Designing a helical minibinder against flagellar protein FlhE

The binder covers a patch of FlhE, a flagellar protein of Enterobacterales, where several strands meet their flanking loops. The strands present an isoleucine and two cysteines among arginines and glutamines, while the loops add small residues and two aspartates. The binder has 73 residues and lies across this patch with two helices.

Target sequence: MRRAALLILLCAAHVQAADMSWSDSSIGPGLANRGVAASSRALQGDSTAQGRVTLVHWNYRLNGPMPAGLQVRLCTDTRCVALEGASGATRGLSNVSANAPLRFIYQIDGKGQVFPITRVTSNQVTVNYTQ

Starting binder: HNQQEEEEEFERQLQQFARQMNQQYQQMQAQRAQQPRSPEQEYRDNQEIRRQFDRQLLQFLRQARQQRQQRAQ

Co-folded model of the target and the binder:
Amino acid sequence: MRRAALLILLCAAHVQAADMSWSDSSIGPGLANRGVAASSRALQGDSTAQGRVTLVHWNYRLNGPMPAGLQVRLCTDTRCVALEGASGATRGLSNVSANAPLRFIYQIDGKGQVFPITRVTSNQVTVNYTQ
Amino acid sequence: HNQQEEEEEFERQLQQFARQMNQQYQQMQAQRAQQPRSPEQEYRDNQEIRRQFDRQLLQFLRQARQQRQQRAQ
């Protein structure tokens, strides 16, 4: 009759596989000119992170409405993924090193100055990884 | 190495990269302006410019990381 209690313990042990994560955020760049790329700083977690990325949550905010033609990429030095919208999650960086720094790269299509300047008031990542 | 100094160097390099890419972009757009193009041709040309930018951006990022690693040794 007490064999069910032992099975419940075994099921609980199987559910406790832990994902690891790190987060980082910063103020982003100003976008004063169409056709010119601008970058966030390197976003990086603890230097002791080891393993491979499984999922990246990302978010950025602007000082006003999203300009038409805004292109945003999230990059390591080996891969970039295009981002749609101002927030979301991507598996496009799966299997990159968990300690790889990430950068947002911003560009507004076209020519000429942007007035008033579009500013990225914050950009943030949360990186899930496994060892 | 000083992390602030490395970020300042990266920003200088990115500014140089962005100026070179902007000059390339302006030259291509001046050539495209000499020929009227359909919306389909405009879409294809824009996609090719984005692919070229992405290839050069990745090469820039790799080179910047390699230079940073060499300075750390």

All structures and binding outcomes here are computed, so treat them as plausible estimates rather than measurements. Each step alters the parent, meaning the best design so far.

1. We begin with leucine 57 to methionine, in the binder's second helix, and predicted binding worsens. Leu57 rests against target Cys80 and Ile105, whereas methionine only grazes them. New contacts between the first helix and the target loop at Val36 to Ala38 apparently do not make up for this and for losses elsewhere. The parent stays.

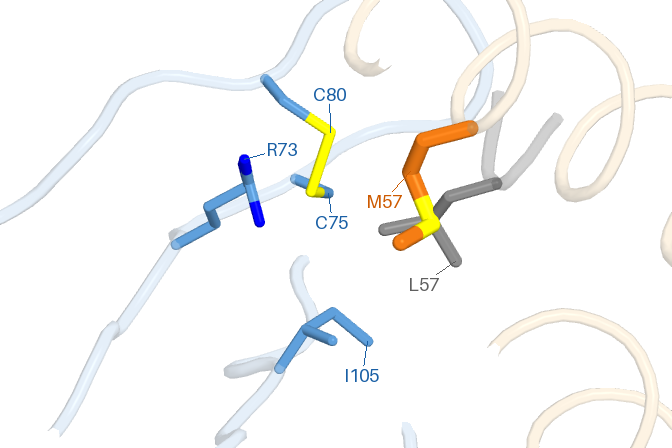
Leucine 57 to methionine, with the old side chain in gray, the new one in orange, and target Arg73, Cys75, Cys80 and Ile105 in blue. The close-ups each come from a single predicted structure, whose polar contacts are dashed; the discussion ignores those that don't recur across predictions.

2. For leucine 57 to isoleucine, the computed outlook is strongly negative. The variant cannot be placed reliably on the target, so there are no new contacts to read. Isoleucine matches leucine in size but branches nearer the backbone, suggesting that shape matters beside target Cys80 and Ile105. Leucine is kept.

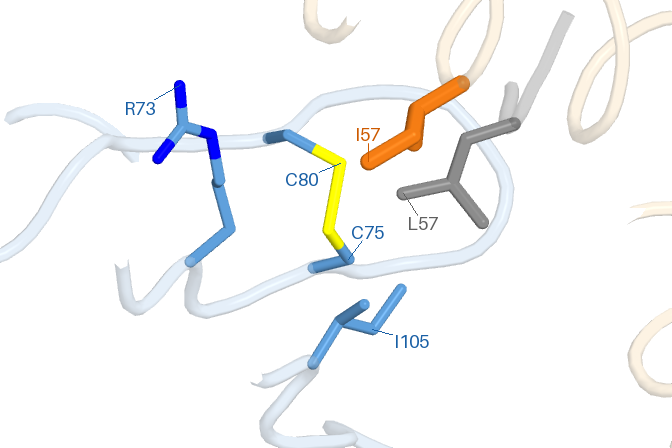
Leucine 57 to isoleucine, with target Arg73, Cys75, Cys80 and Ile105.

3. Compared with the parent, the binder carrying aspartate 54 to methionine shows a large loss of predicted affinity. Asp54, in the second helix, lies against target Arg73 and forms a salt bridge with it. Neutral methionine cannot supply that charge pairing, which may explain why no convincing complex emerges. Aspartate stays.

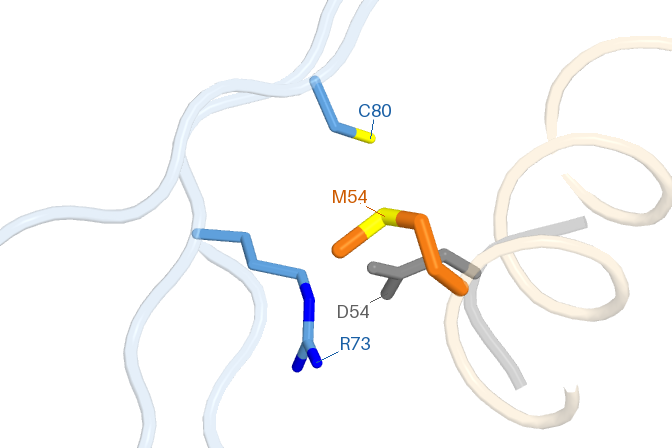
Aspartate 54 to methionine, overlaid on the parent's pose, with target Arg73 and Cys80.

4. Glutamate 7 to phenylalanine, in the first helix, is predicted to lower affinity. Glu7 forms a salt bridge with target Arg103, while the ring leans on target Arg41 instead. The new packing seems a poor exchange for the charge pair, and the substitution is dropped.

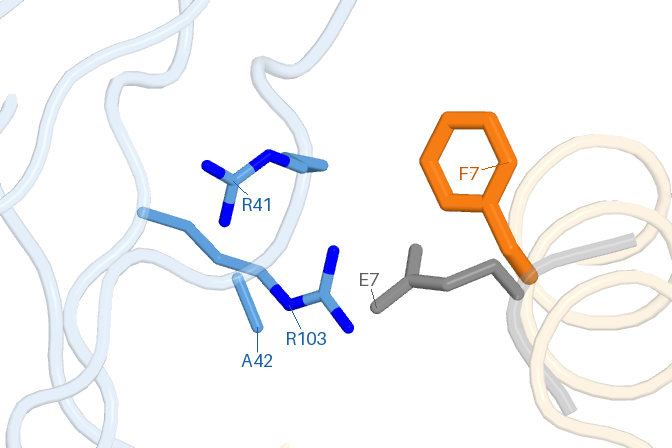
Glutamate 7 to phenylalanine, with target Arg41, Ala42 and Arg103.

5. Next we examine phenylalanine 53 to asparagine with arginine 68 to glutamate, both in the second helix, and the modelled result is a loss relative to the parent. Phe53 covers target Ala37 and Arg73, while Arg68 has no consistent partner. The variant has no dependable placement and is set aside. Losing the ring is a plausible cause, but the two effects cannot be separated.

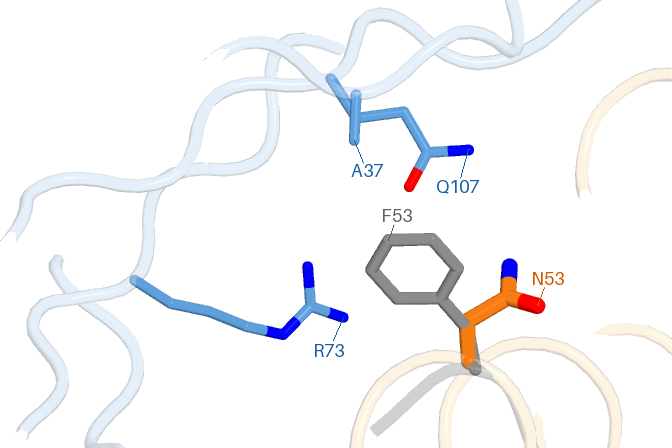
Phenylalanine 53 to asparagine, overlaid on the parent's pose, with target Ala37, Arg73 and Gln107.

6. With phenylalanine 53 to valine alone, the interface is expected to be worse than the parent's. Again the binder's position is uncertain. Valine is nonpolar but short, so spanning target Ala37 and Arg73 probably takes the reach and flat surface of the ring. The starting design remains the parent.

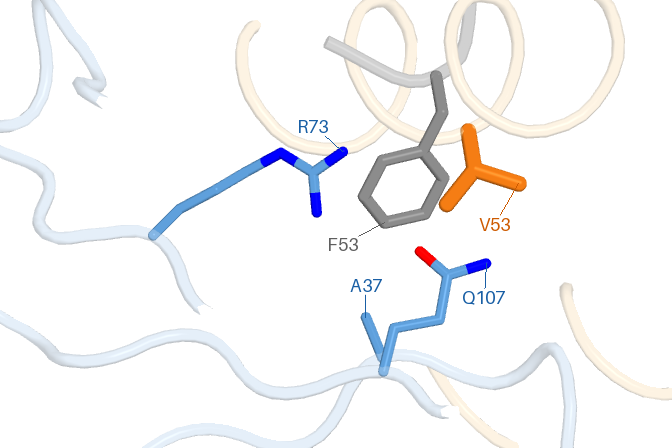
Phenylalanine 53 to valine, with target Ala37, Arg73 and Gln107.

7. This step pairs arginine 19 to glutamine with asparagine 22 to alanine in the first helix, and predicted binding improves. Position 19 has no steady partner before or after. Asn22 rests on target Val36, whereas Ala22 just brushes Gly35. Elsewhere, binder Glu7 gains a hydrogen bond to the backbone of target Ala42, and binder Leu14 meets target Ala38. The helix may settle better against this loop, though neither substitution can be credited alone. Both are carried forward.

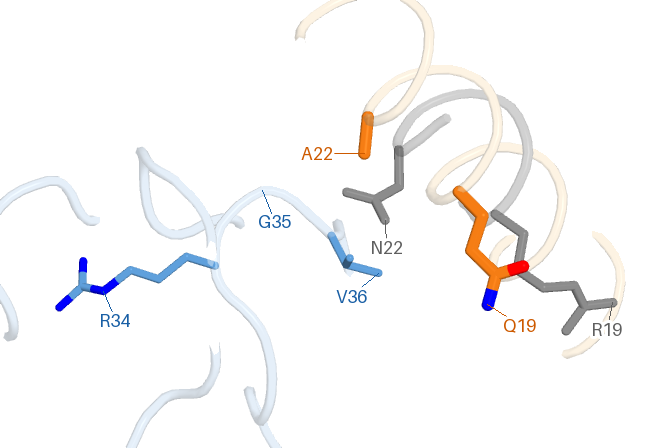
Arginine 19 to glutamine and asparagine 22 to alanine, with target Arg34, Gly35 and Val36.

8. Leucine 57 to methionine returns on the new parent, and the computed outlook is strongly negative. Methionine keeps contact with target Ile105 but lets go of Cys80, and the hydrogen bond from binder Glu7 to target Ala42 disappears. Leucine's forked tip appears better at touching Cys80 and Ile105 together, and it is retained.

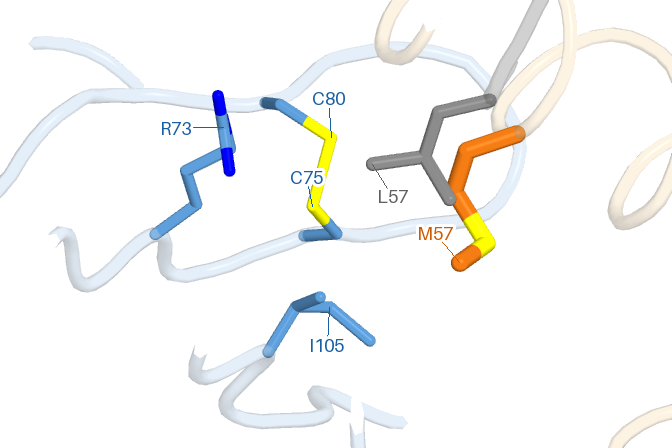
Leucine 57 to methionine, with target Arg73, Cys75, Cys80 and Ile105.

9. Against the parent, the binder carrying glutamine 29 to arginine shows a gain in predicted affinity. Gln29, in the first helix, makes no lasting contact, while the longer arginine just reaches Gly110 in a target loop. Binder Phe53 also regains its contact with target Ala37. These small changes explain the gain only partly. The variant becomes the parent.

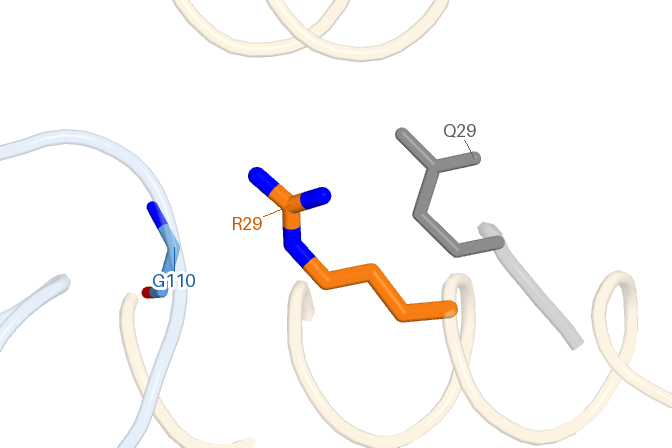
Glutamine 29 to arginine, with target Gly110.

10. Leucine 14 to phenylalanine, in the first helix, is predicted to enhance affinity greatly. Leucine lies mainly against target Ser39, but the ring spreads over Ala37, Ala38 and Ser39 and reaches Ile105 on a strand. The small loop residues probably leave room for a broad side chain to bury more nonpolar surface. Phe14 is carried forward.

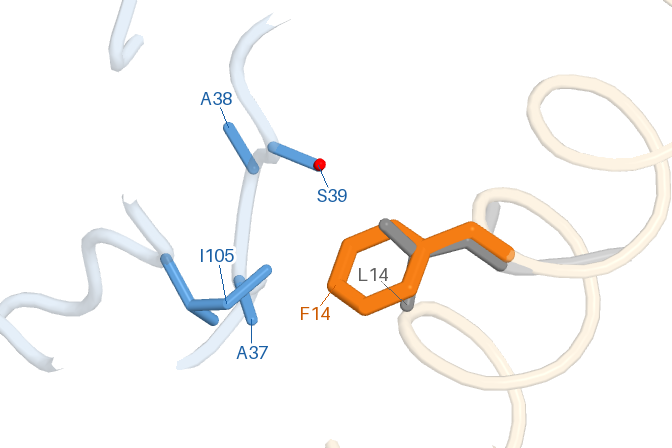
Leucine 14 to phenylalanine, with target Ala37, Ala38, Ser39 and Ile105.

11. We next examine arginine 29 to histidine with phenylalanine 53 to glutamate, and the modelled result is a loss. In the parent, Arg29 now rests on target Gly110, and Phe53 touches target Ala37, Arg73, Ile105 and Gln107. Neither replacement holds a contact. Even with Arg73 nearby, a carboxylate seems ill suited to this partly nonpolar site, although either substitution could contribute. Neither is kept.

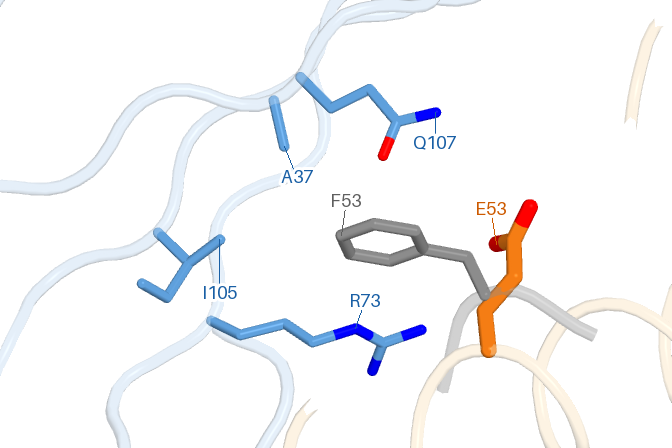
Phenylalanine 53 to glutamate, with target Ala37, Arg73, Ile105 and Gln107.

12. With phenylalanine 10 to aspartate and phenylalanine 53 to leucine, the interface is expected to be far worse than the parent's. Phe10, in the first helix, lies against target Arg103, which aspartate hardly reaches, and Leu53 keeps none of the ring's contacts. The binder shifts, and its Glu7 loses the salt bridge to Arg103. Removing a ring from each helix may unseat both. The parent stands.

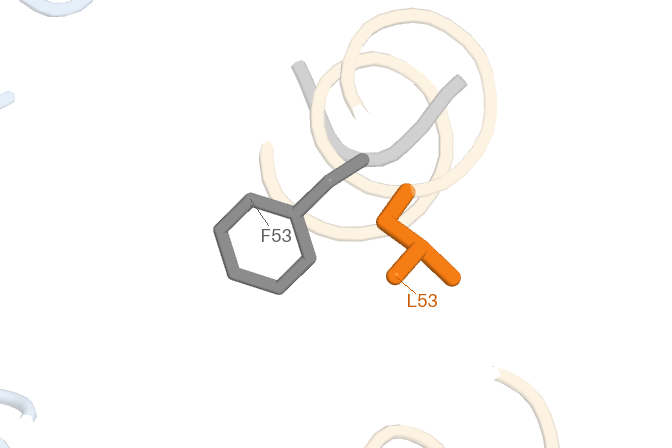
Phenylalanine 53 to leucine, with the parent overlaid on the variant's pose and no target residue near enough to draw.

13. Here the substitutions are arginine 50 to threonine and phenylalanine 53 to histidine, and predicted binding worsens. Arg50, in the second helix, lies along target Gln71 and pairs with Asp109, whereas threonine only skims Arg73. His53 retains just a light touch on target Gln107. The lost salt bridge and the smaller, more polar ring could each matter. The pair is dropped.

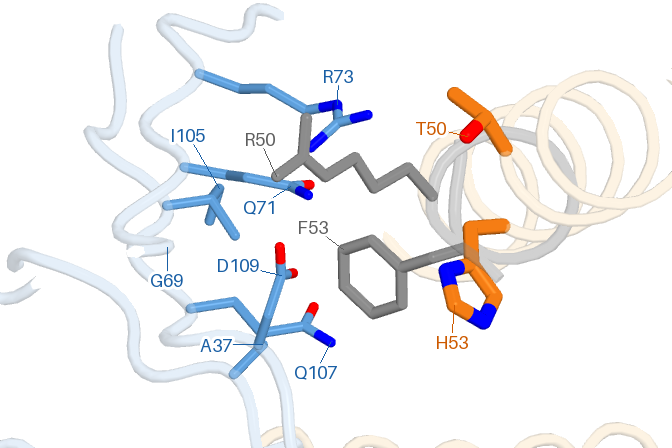
Arginine 50 to threonine and phenylalanine 53 to histidine, with target residues including Gln71, Arg73, Gln107 and Asp109.

14. For tyrosine 43 to lysine, in the second helix, the computed outlook is about neutral. Neither side chain steadily engages the target, which probably explains the tolerance. A salt bridge that binder Arg68 makes with target Asp77 in the parent lapses at little apparent cost. Tyr43 stays.

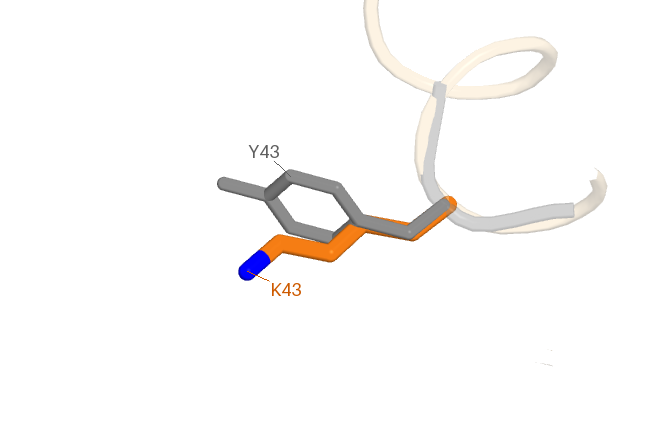
Tyrosine 43 to lysine, with no target residue near enough to draw.

15. Relative to the parent, the binder carrying phenylalanine 14 to isoleucine and arginine 62 to glutamate shows a large loss of predicted affinity. No reliable complex is available to inspect. Isoleucine may fail to span target Ala37 to Ser39 and Ile105 as the ring does. Arg62, in the second helix, grazes target Asp77, where glutamate could be repelled. Both substitutions are discarded.

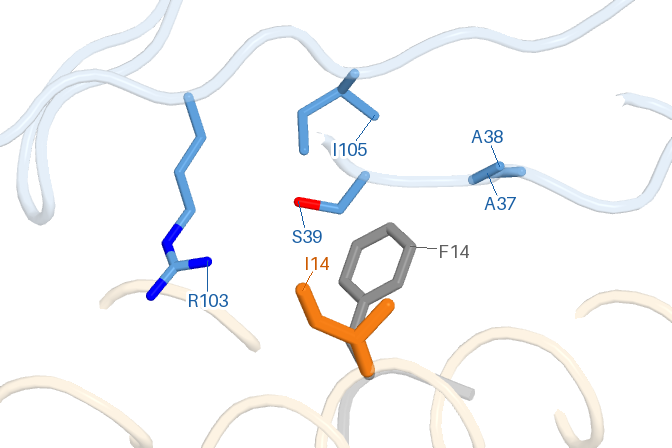
Phenylalanine 14 to isoleucine, overlaid on the parent's pose, with target Ala37, Ala38, Ser39, Arg103 and Ile105.

16. Phenylalanine 53 to tyrosine with leucine 61 to valine is predicted to lower affinity sharply. Tyr53 only brushes target Ala37 and Gln107, leaving Arg73 and Ile105. Further along the second helix, Leu61 covers target Cys75 and Asp77, but valine reaches only Asp77. The added hydroxyl may not fit, and valine may be too short. The parent is unchanged.

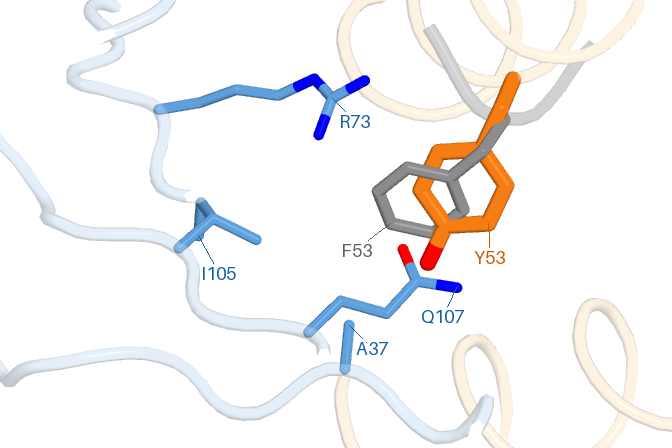
Phenylalanine 53 to tyrosine, with target Ala37, Arg73, Ile105 and Gln107.

17. For leucine 57 to tryptophan with arginine 68 to methionine, the modelled result is a large loss. Trp57 leaves target Cys80 and Ile105 for Ala37, which binder Phe53 no longer touches, suggesting crowding. Met68 gives up the salt bridge to target Asp77 and scarcely meets Arg103. That bridge lapses cheaply in step 14, so tryptophan is the likelier cause, though it is not tested alone. Neither is kept.

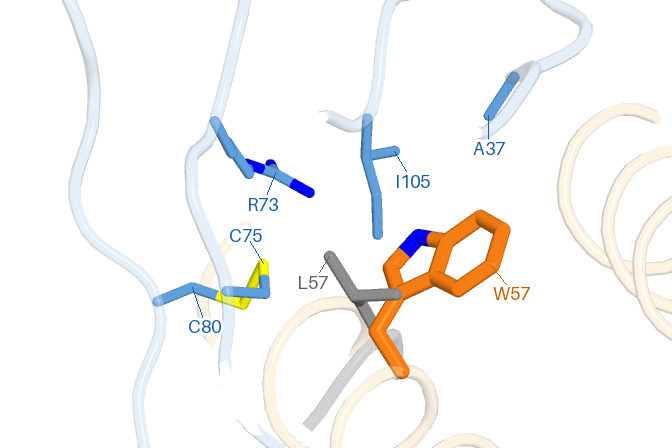
Leucine 57 to tryptophan, with target Ala37, Arg73, Cys75, Cys80 and Ile105.

The best design overall comes from step 10 and differs from the start by Phe14, Gln19, Ala22 and Arg29. Its interface is modelled with confidence, and its predicted binding is far better than the starting binder's.

Final binder: HNQQEEEEEFERQFQQFAQQMAQQYQQMRAQRAQQPRSPEQEYRDNQEIRRQFDRQLLQFLRQARQQRQQRAQ

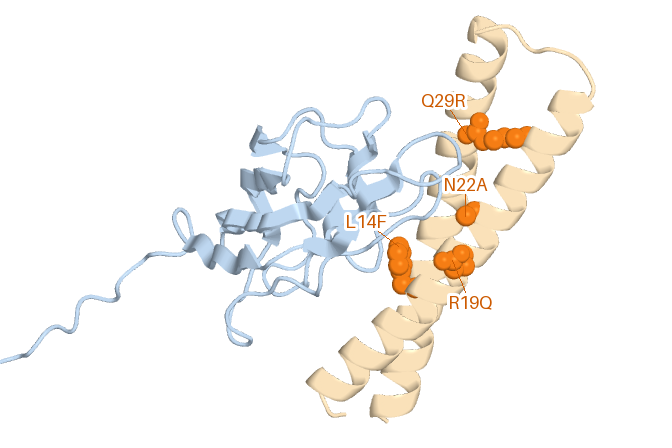
The final complex, with the target in pale blue, the binder in pale orange, and side chains that differ from the start as orange spheres.

The predictions favor a closely fitted nonpolar core around target Ile105. On the binder, this means phenylalanine at 14 over target Ala37 to Ser39, phenylalanine at 53 against target Ala37, Arg73 and Gln107, and leucine at 57 beside target Cys80. Binder Phe10 and Leu61 extend the packing, though neither is tested alone.

Around this core, the favored design pairs opposite charges: binder Glu7 with target Arg103, binder Asp54 with target Arg73, binder Arg50 with target Asp109, and binder Arg65 and Arg68 with target Asp77. The predictions also favor binder Arg29 near target Gly110, and Gln19 together with Ala22. They argue against nonpolar replacements for the acids at 7 and 54, against giving up either core phenylalanine, and against even conservative substitutions for Leu57.